The target is a eukaryotic glutathione peroxidase.

Target sequence: MAAKDAVESKIASGKHVVVFSKSYCPYCSKTKSLLKELGVDFDVYELDTMDEGSDWQAYLGDKTGQRTVPSVFIGGKHIGGNSDLQALHKSGDLKKLLA

Starting minibinder: ESLEEAILNEAEKYVEKLGGITSPMKLFILVAKVAKMFLEGGHHHHHEEEIKEEDLNAKNFEDDERKHELYERLYERLVERLRRRQ

This is the structural model for those sequences.
């Protein structure tokens, strides 16, 4: 309920790239590093540091089918996790999405 | 008794042996490495490799992201166990 409104607001009204993350997660670390290397401006929500983080993660799972972090959105579209983002980078498609 | 309990028991032994791991990321990597040892089960060809603190870094962490949900659950259970032990 509150999580749906909050998450959708961040996806729709935030920066072009939005990353839902956990600070202890090495996959999240890799995703953030790639985006930084590419000079991308992005929002990060470290769910493990937020009281409502579990609720947001549950909603993201219901919305996208992916319960894990990182959960990456570009232009409001769910891209997937770190492996999905890395694959898009390797193929050259990530630059197209970021443009 | 379960596989997850066995993994958590082993991970706790490493935490104690290494003098208390305070980095959340190192704890996550530790539990993932221990889980991998149990799941891949190197019976006689895979020698017991002792996990050292230097092995617990994100740069060298390469694992199947599809197991992430398991590792996250194990990590959270490990943190809870450590909290209760004071």
């Amino acid at each position: 309920m509150a999580a749906k409104d909050a998450v959708e607001s961040k996806i729709a009204s935030g920066k072009h790239v939005v990353v839902f993350s956990k600070s202890y997660c090495p996959y999240c670390s890799k995703t953030k590093s790639l985006l930084k290397e590419l000079g991308v401006d992005f929002d990060v929500y470290e769910l493990d540091t937020m009281d409502e983080g579990s609720d947001w993660q549950a909603y993201l799972g219901d919305k996208t089918g992916q319960r894990t972090v990182p959960s990456v959105f570009i232009g409001g579209k769910h891209i997937g996790g770190n492996s999905d983002l890395q694959a898009l980078h390797k193929s050259g498609d990530l630059k197209k999405l970021l443009a | 008794e379960s596989l997850e309990e066995a993994i958590l028991n082993e991970a706790e032994k490493y935490v104690e042996k290494l003098g208390g791991i305070t980095s959340p990321m190192k704890l996550f990597i530790l539990v993932a490495k221990v889980a991998k040892m149990f799941l891949e089960g190197g019976h006689h060809h895979h020698h017991e490799e002792e996990i050292k603190e230097e092995d617990l870094n994100a740069k060298n962490f390469e694992d199947d992201e599809r197991k992430h949900e398991l590792y996250e659950r194990l990590y959270e259970r490990l943190v809870e166990r450590l909290r209760r032990r004071q």

All structures and outcomes here are computed predictions, untested by experiment.

The first mutant is E76K, in the binder's third helix, where the glutamate forms a salt bridge with target K22. The complex is predicted to be tighter than with the starting design, so this mutant becomes the reference, the design we build on and compare against. The new lysine puts a positive charge beside target K22, which hardly explains a gain. The benefit may arise elsewhere: the backbone of binder D64 now hydrogen-bonds to target Y27, and binder E72 rests against target Y24.

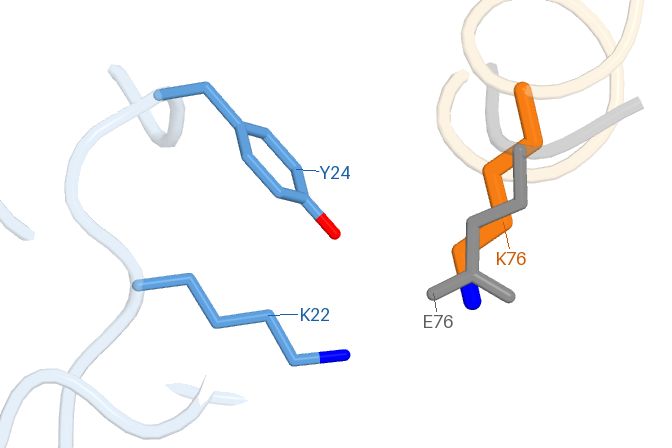
E76K beside target K22 and Y24, with the old side chain in gray, the new one in orange and target residues in blue. Here and below, any dashes link polar atoms that lie close in one sampled model; the discussion ignores those that don't recur across predictions.

Next comes A58T+F61P+D64E, in the loop before the third helix. Binder A58 touches target P26, F61 covers target P26 and Y27, and D64 makes that backbone bond to Y27. With these mutations present, the binder's hold is expected to loosen greatly. T58 has no stable contact and P61 only grazes target S83, although E64 hydrogen-bonds to Y27. Fresh contacts elsewhere apparently cannot replace the lost nonpolar packing, but no one mutation can be singled out.

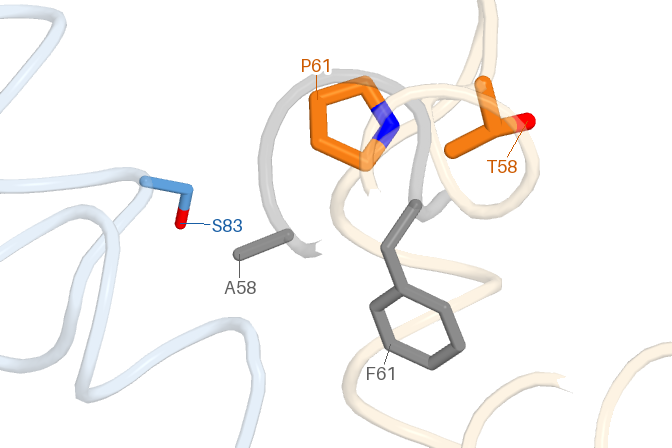
F61P and A58T near target S83, with the old binder laid onto the new pose.

A58S+D63W changes the same alanine against target P26, along with a loop aspartate that hydrogen-bonds to target N82. The model estimates that binding is sharply diminished. S58 still touches P26 and W63 lies against target P26 and Y27, but binder F28 and D64 both lose their contacts with Y27. The bulky tryptophan may be unsettling its neighbors.

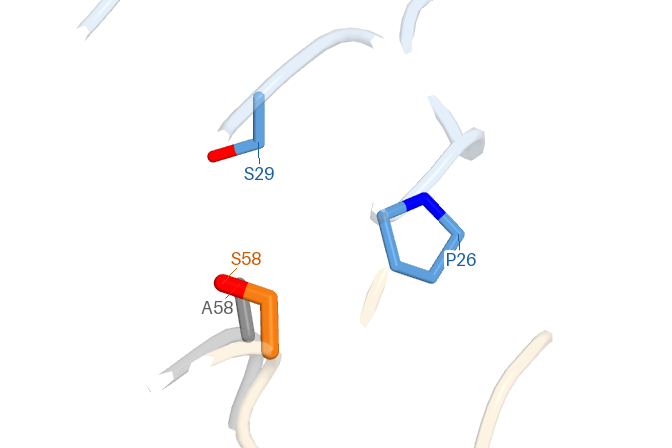
A58S with target P26 and S29.

Y75E replaces a third-helix tyrosine that leans on target Y24. This mutation greatly weakens predicted binding. The glutamate finds no lasting partner while the other contacts remain, which suggests that ring-against-ring packing matters here and that a charged side chain is a poor substitute.

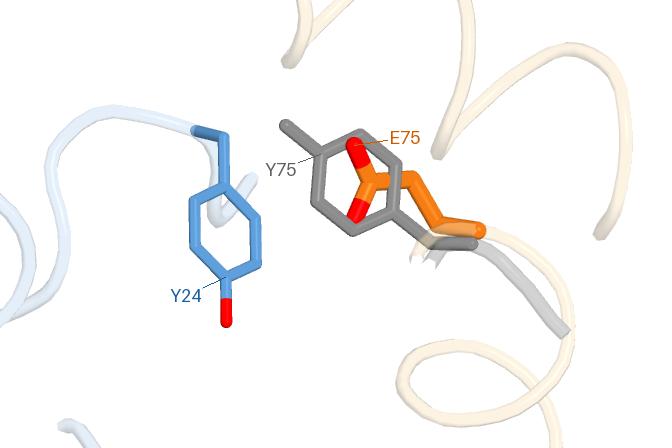
Y75E next to target Y24.

A58I+D63L returns to the loop alanine on target P26 and the aspartate bonded to target N82. For this pair, predicted binding improves, and both mutations join E76K in the reference. I58 reaches target K30 as well as P26, L63 hydrogen-bonds through its backbone to target Y27, and binder F61 gains packing against K30. More nonpolar cover over the proline ring and the lysine's carbon chain is a plausible reason, though the credit cannot be divided between the mutations.

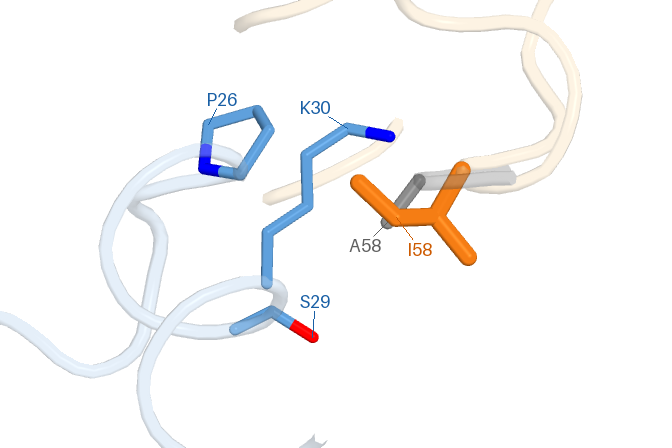
A58I with target P26, S29 and K30.

M25N+F61I+Y75M spans three parts of the binder. M25, in the second helix, touches target Y24, P26 and S29; F61 lies over target P26, Y27 and K30; and Y75 meets target Y24. The complex is predicted to be far looser than with the reference. The binder cannot be placed reliably, so there are no new contacts to interpret. Removing two aromatic rings and a methionine may simply cost too much packing.

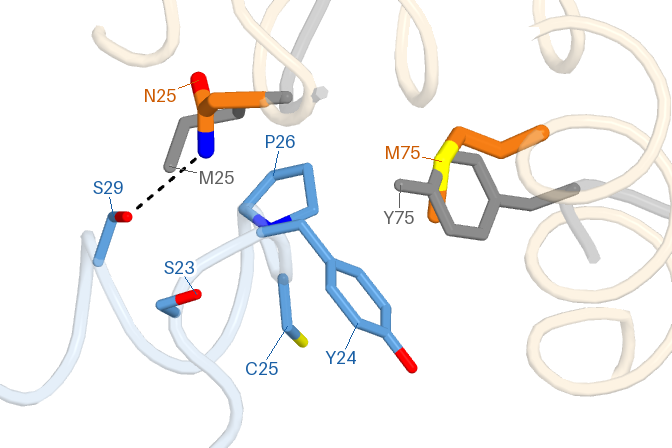
M25N and Y75M with target residues including Y24, P26 and S29.

F61W changes only the loop phenylalanine, which covers target P26, Y27 and K30 and bonds to K30 through its backbone. With tryptophan there, the hold is expected to loosen. W61 keeps P26 and Y27 but lets go of K30, binder L63 loses its backbone bond to Y27, and the hydrogen bonds of binder E65 rearrange. Being aromatic is evidently not enough, and the larger ring probably shifts the loop.

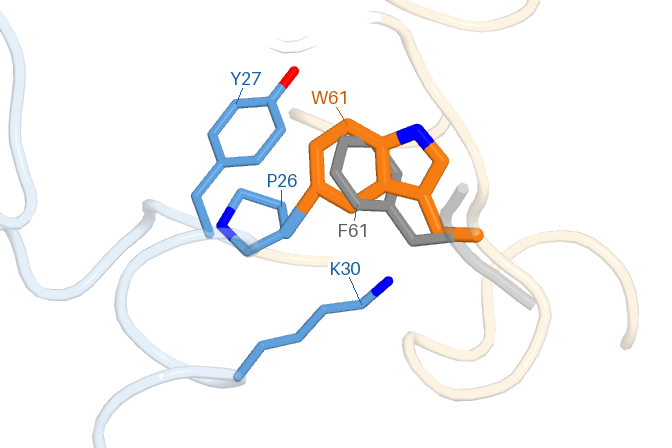
F61W against target P26, Y27 and K30.

F61Q+L63F moves the phenylalanine along the loop, from its seat on target P26, Y27 and K30 to a position whose backbone bonds to Y27. By the model's estimate, binding drops steeply. Q61 retains only the backbone bond to K30, and while F63 does touch Y27, binder D64 loses its bond to that tyrosine. A ring at position 63 seems unable to stand in for one at 61.

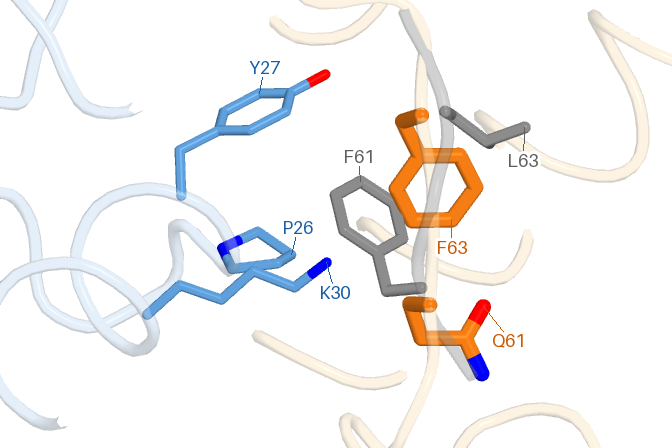
F61Q and L63F with target P26, Y27 and K30.

M25Q+L63M+E72L alters the methionine on target Y24, P26 and S29, the leucine bonded to target Y27, and a third-helix glutamate. That glutamate forms a salt bridge with target K22 and both touches and hydrogen-bonds to Y24. The combination severely weakens modelled binding. No dependable pose emerges. Leucine cannot supply the polar interactions of E72, which may contribute, but the cause is unresolved.

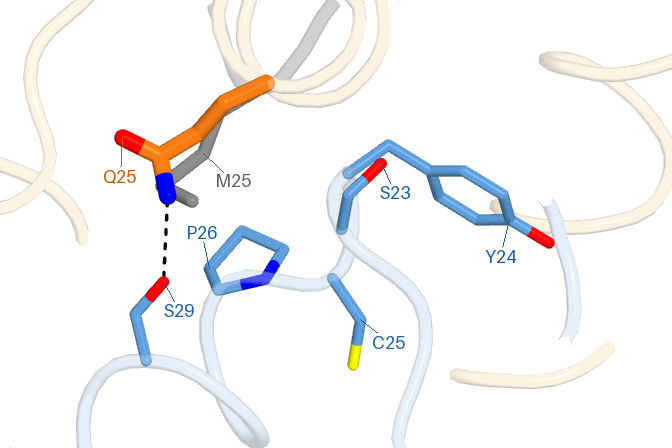
M25Q near target Y24, P26 and S29.

E65Y+H68M+E72Q replaces three polar residues. E65, in the loop, touches target Y27 and hydrogen-bonds to target N82 and S83. H68, in the third helix, contacts target Y27, T68 and V69, and E72 pairs with target K22 and Y24. Here, predicted binding worsens greatly. The binder's position is too uncertain for contacts to explain why, though both glutamates had well-matched polar partners to lose.

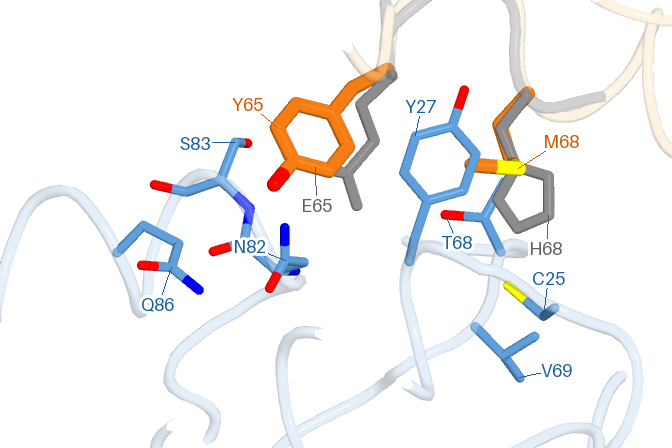
E65Y and H68M laid onto the earlier design's pose, with target residues including Y27, V69, N82 and S83.

H68L+Y75I puts branched, nonpolar side chains in place of two third-helix rings, the histidine by target Y27, T68 and V69 and the tyrosine on target Y24. The modelled complex is much looser than with the reference. Again there is no trustworthy pose. Losing the tyrosine is a reasonable suspect given Y75E, but the leucine could also be responsible.

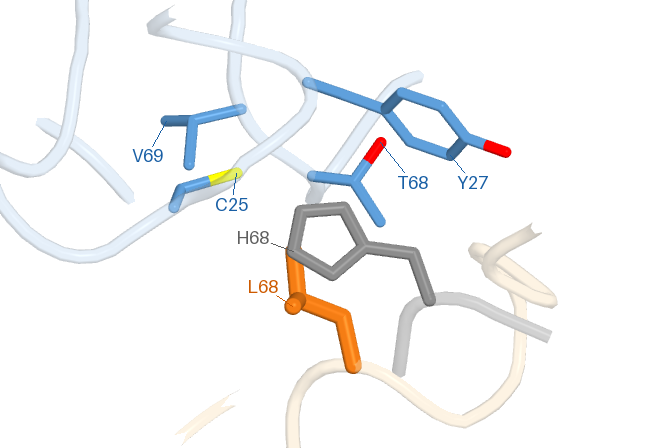
H68L with target C25, Y27, T68 and V69.

E69D shortens a third-helix glutamate that rests on target T68, while keeping its charge. With this mutation in place, the binder's grip is predicted to slacken. The aspartate only brushes T68, and neighboring binder H68 loses contact with target V69. Since the charge is the same, reach is probably what counts at position 69.

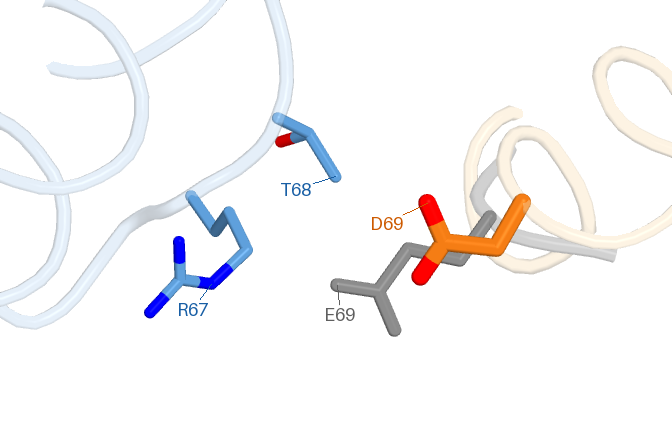
E69D beside target R67 and T68.

F28Y+I58T+F61P changes three binder residues gathered around target P26. F28, in the second helix, also touches target Y24 and Y27, while I58 and F61 extend to target K30. The model estimates a large loss of binding. Y28 no longer meets Y27, T58 scarcely reaches P26, and P61 keeps P26 and Y27 but gives up K30. Binder D64 and E65 lose hydrogen bonds too, so the loop as a whole probably sits less snugly.

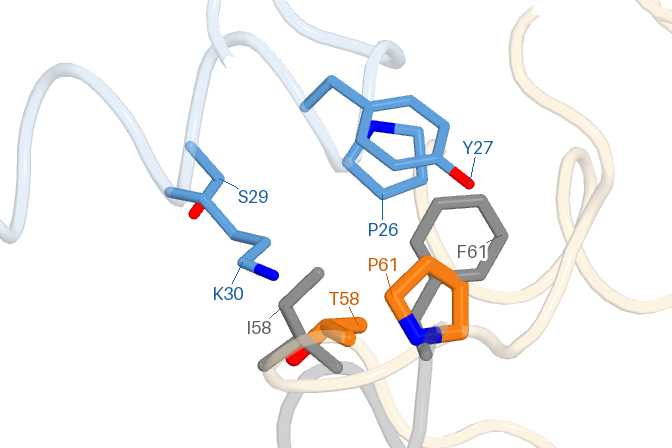
F61P and I58T with target P26, Y27, S29 and K30.

P24I+D64L swaps a second-helix proline lying against target Y24 and the loop aspartate whose backbone bonds to target Y27. Together, the mutations drastically weaken predicted binding. Without a reliable placement, the contacts offer no explanation. Proline and aspartate both often shape the local backbone, so a change in the binder's own geometry is one possibility.

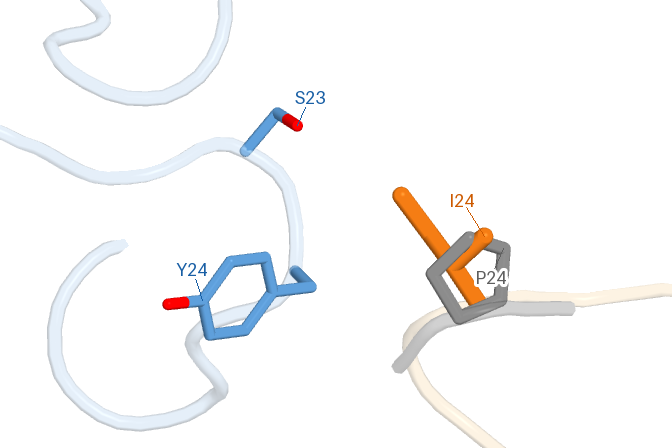
P24I next to target S23 and Y24.

M25Q now appears alone, replacing the methionine that spans target Y24, P26 and S29. The computed consequence is that binding worsens. Glutamine stays on P26 and makes a hydrogen bond to S29, but loses Y24. In this setting, the new bond apparently does not repay the lost packing, perhaps because both polar groups could bond to water instead.

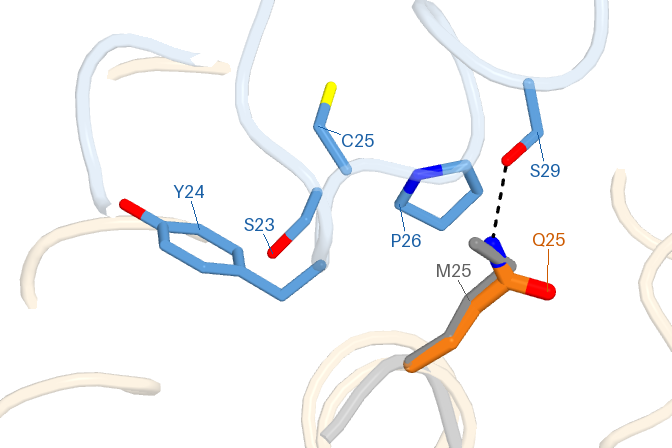
M25Q with target S23, Y24, C25, P26 and S29.

E65Q+H68M revisits the glutamate bonded to target N82 and S83 and the histidine against target Y27, T68 and V69. The complex is expected to be far looser than with the reference. Q65 keeps only Y27, M68 makes no lasting contact, and binder F28 and F61 slip off Y27. Target N82 and S83 begin a helix, where exposed backbone NH groups typically welcome a negative charge. Neutralizing E65 may therefore be costly, although its effect is not isolated.

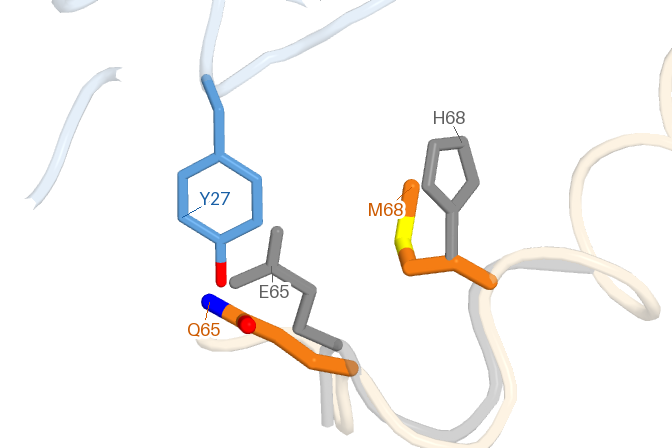
E65Q and H68M near target Y27, with the old binder laid onto the new pose.

M25Q+H47G+H68A changes the methionine on target Y24, P26 and S29, a loop histidine with no stable target contact, and the histidine against target Y27, T68 and V69. With all three present, the hold is predicted to tighten, and this mutant becomes the reference. Q25 again touches P26 and bonds to S29, G47 makes no lasting contact, and A68 touches only Y27, giving up the histidine's bond to the V69 backbone.

These contacts do not explain the gain. Since M25Q alone is unfavorable, the benefit presumably depends on H47G, H68A or the combination. Alanine suits a helix and glycine can relax a loop, but neither is tested separately.

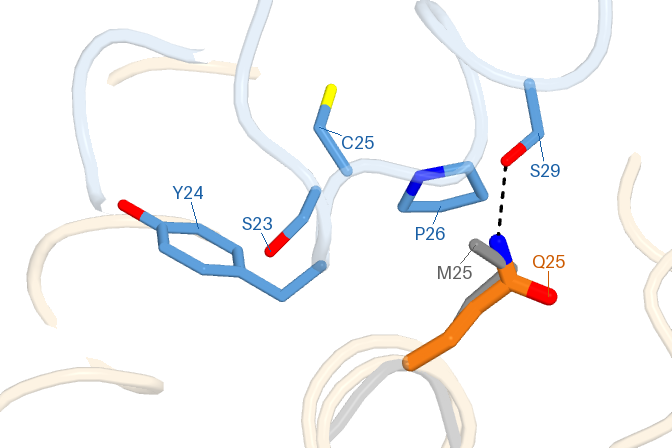
M25Q alongside target Y24, P26 and S29.

P24D puts a negative charge in place of the second-helix proline that rests on target Y24. The model estimates that binding is essentially unchanged, and the reference keeps its proline. The aspartate hardly reaches Y24, suggesting that this particular contact contributes little.

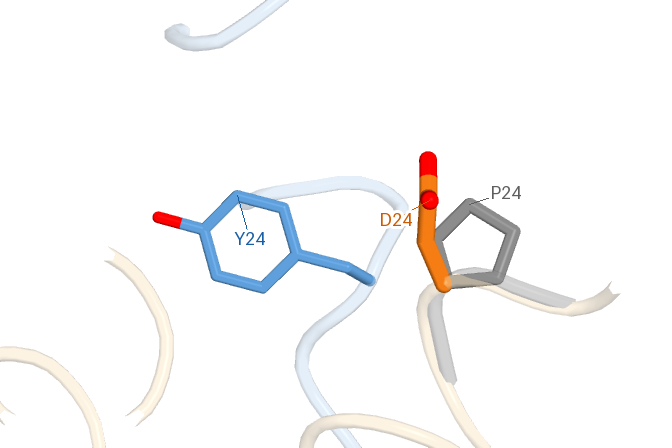
P24D beside target Y24.

The best design overall is therefore M25Q+H47G+A58I+D63L+H68A+E76K. It has a confidently modelled interface and is predicted to bind far better than the starting design.

Final sequence: ESLEEAILNEAEKYVEKLGGITSPQKLFILVAKVAKMFLEGGHHHHGEEEIKEEDLNIKNFELDERKAELYERLYKRLVERLRRRQ

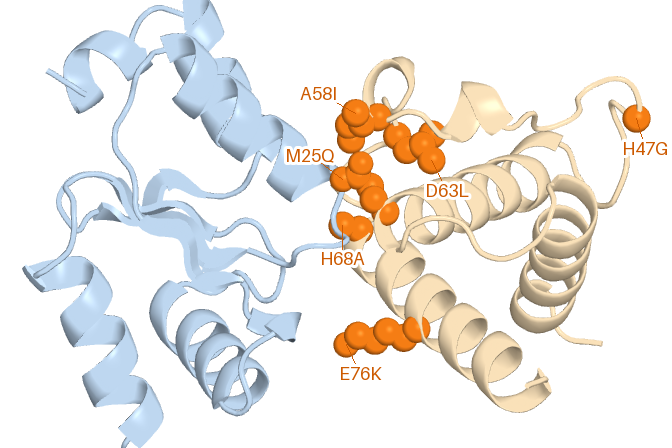
The whole final complex, with the target in pale blue, the binder in pale orange and side chains that differ from the start as orange spheres.

The predictions chiefly favor well-fitted nonpolar cover over target Y24, P26 and Y27. Binder F28 spans all three, I29 adds to the packing on P26, and I58 and F61 extend it to target K30. The clearest evidence comes from single mutations: tyrosine is strongly preferred to glutamate at binder position 75, facing Y24, and phenylalanine is preferred to the larger tryptophan at 61.

Around this patch, the favored design keeps three glutamates. E65 bonds to target N82 and S83, E72 pairs with target K22 and Y24, and E69 reaches target T68 and, in the final complex, forms a salt bridge with target R67. Binder L63 and D64 add backbone bonds to target Y27. Not every attractive contact is needed, however: position 76 does better with lysine despite losing a salt bridge, position 24 tolerates aspartate, and a small alanine serves at 68 alongside Q25 and G47.

The predictions argue against shortening E69 or introducing M25Q alone. More tentatively, because these changes come only in combinations, they disfavor small polar residues at 58, nonaromatic ones at 61, bulky rings at 63, methionine or leucine at 68, and loss of the negative charge at 65 or 72.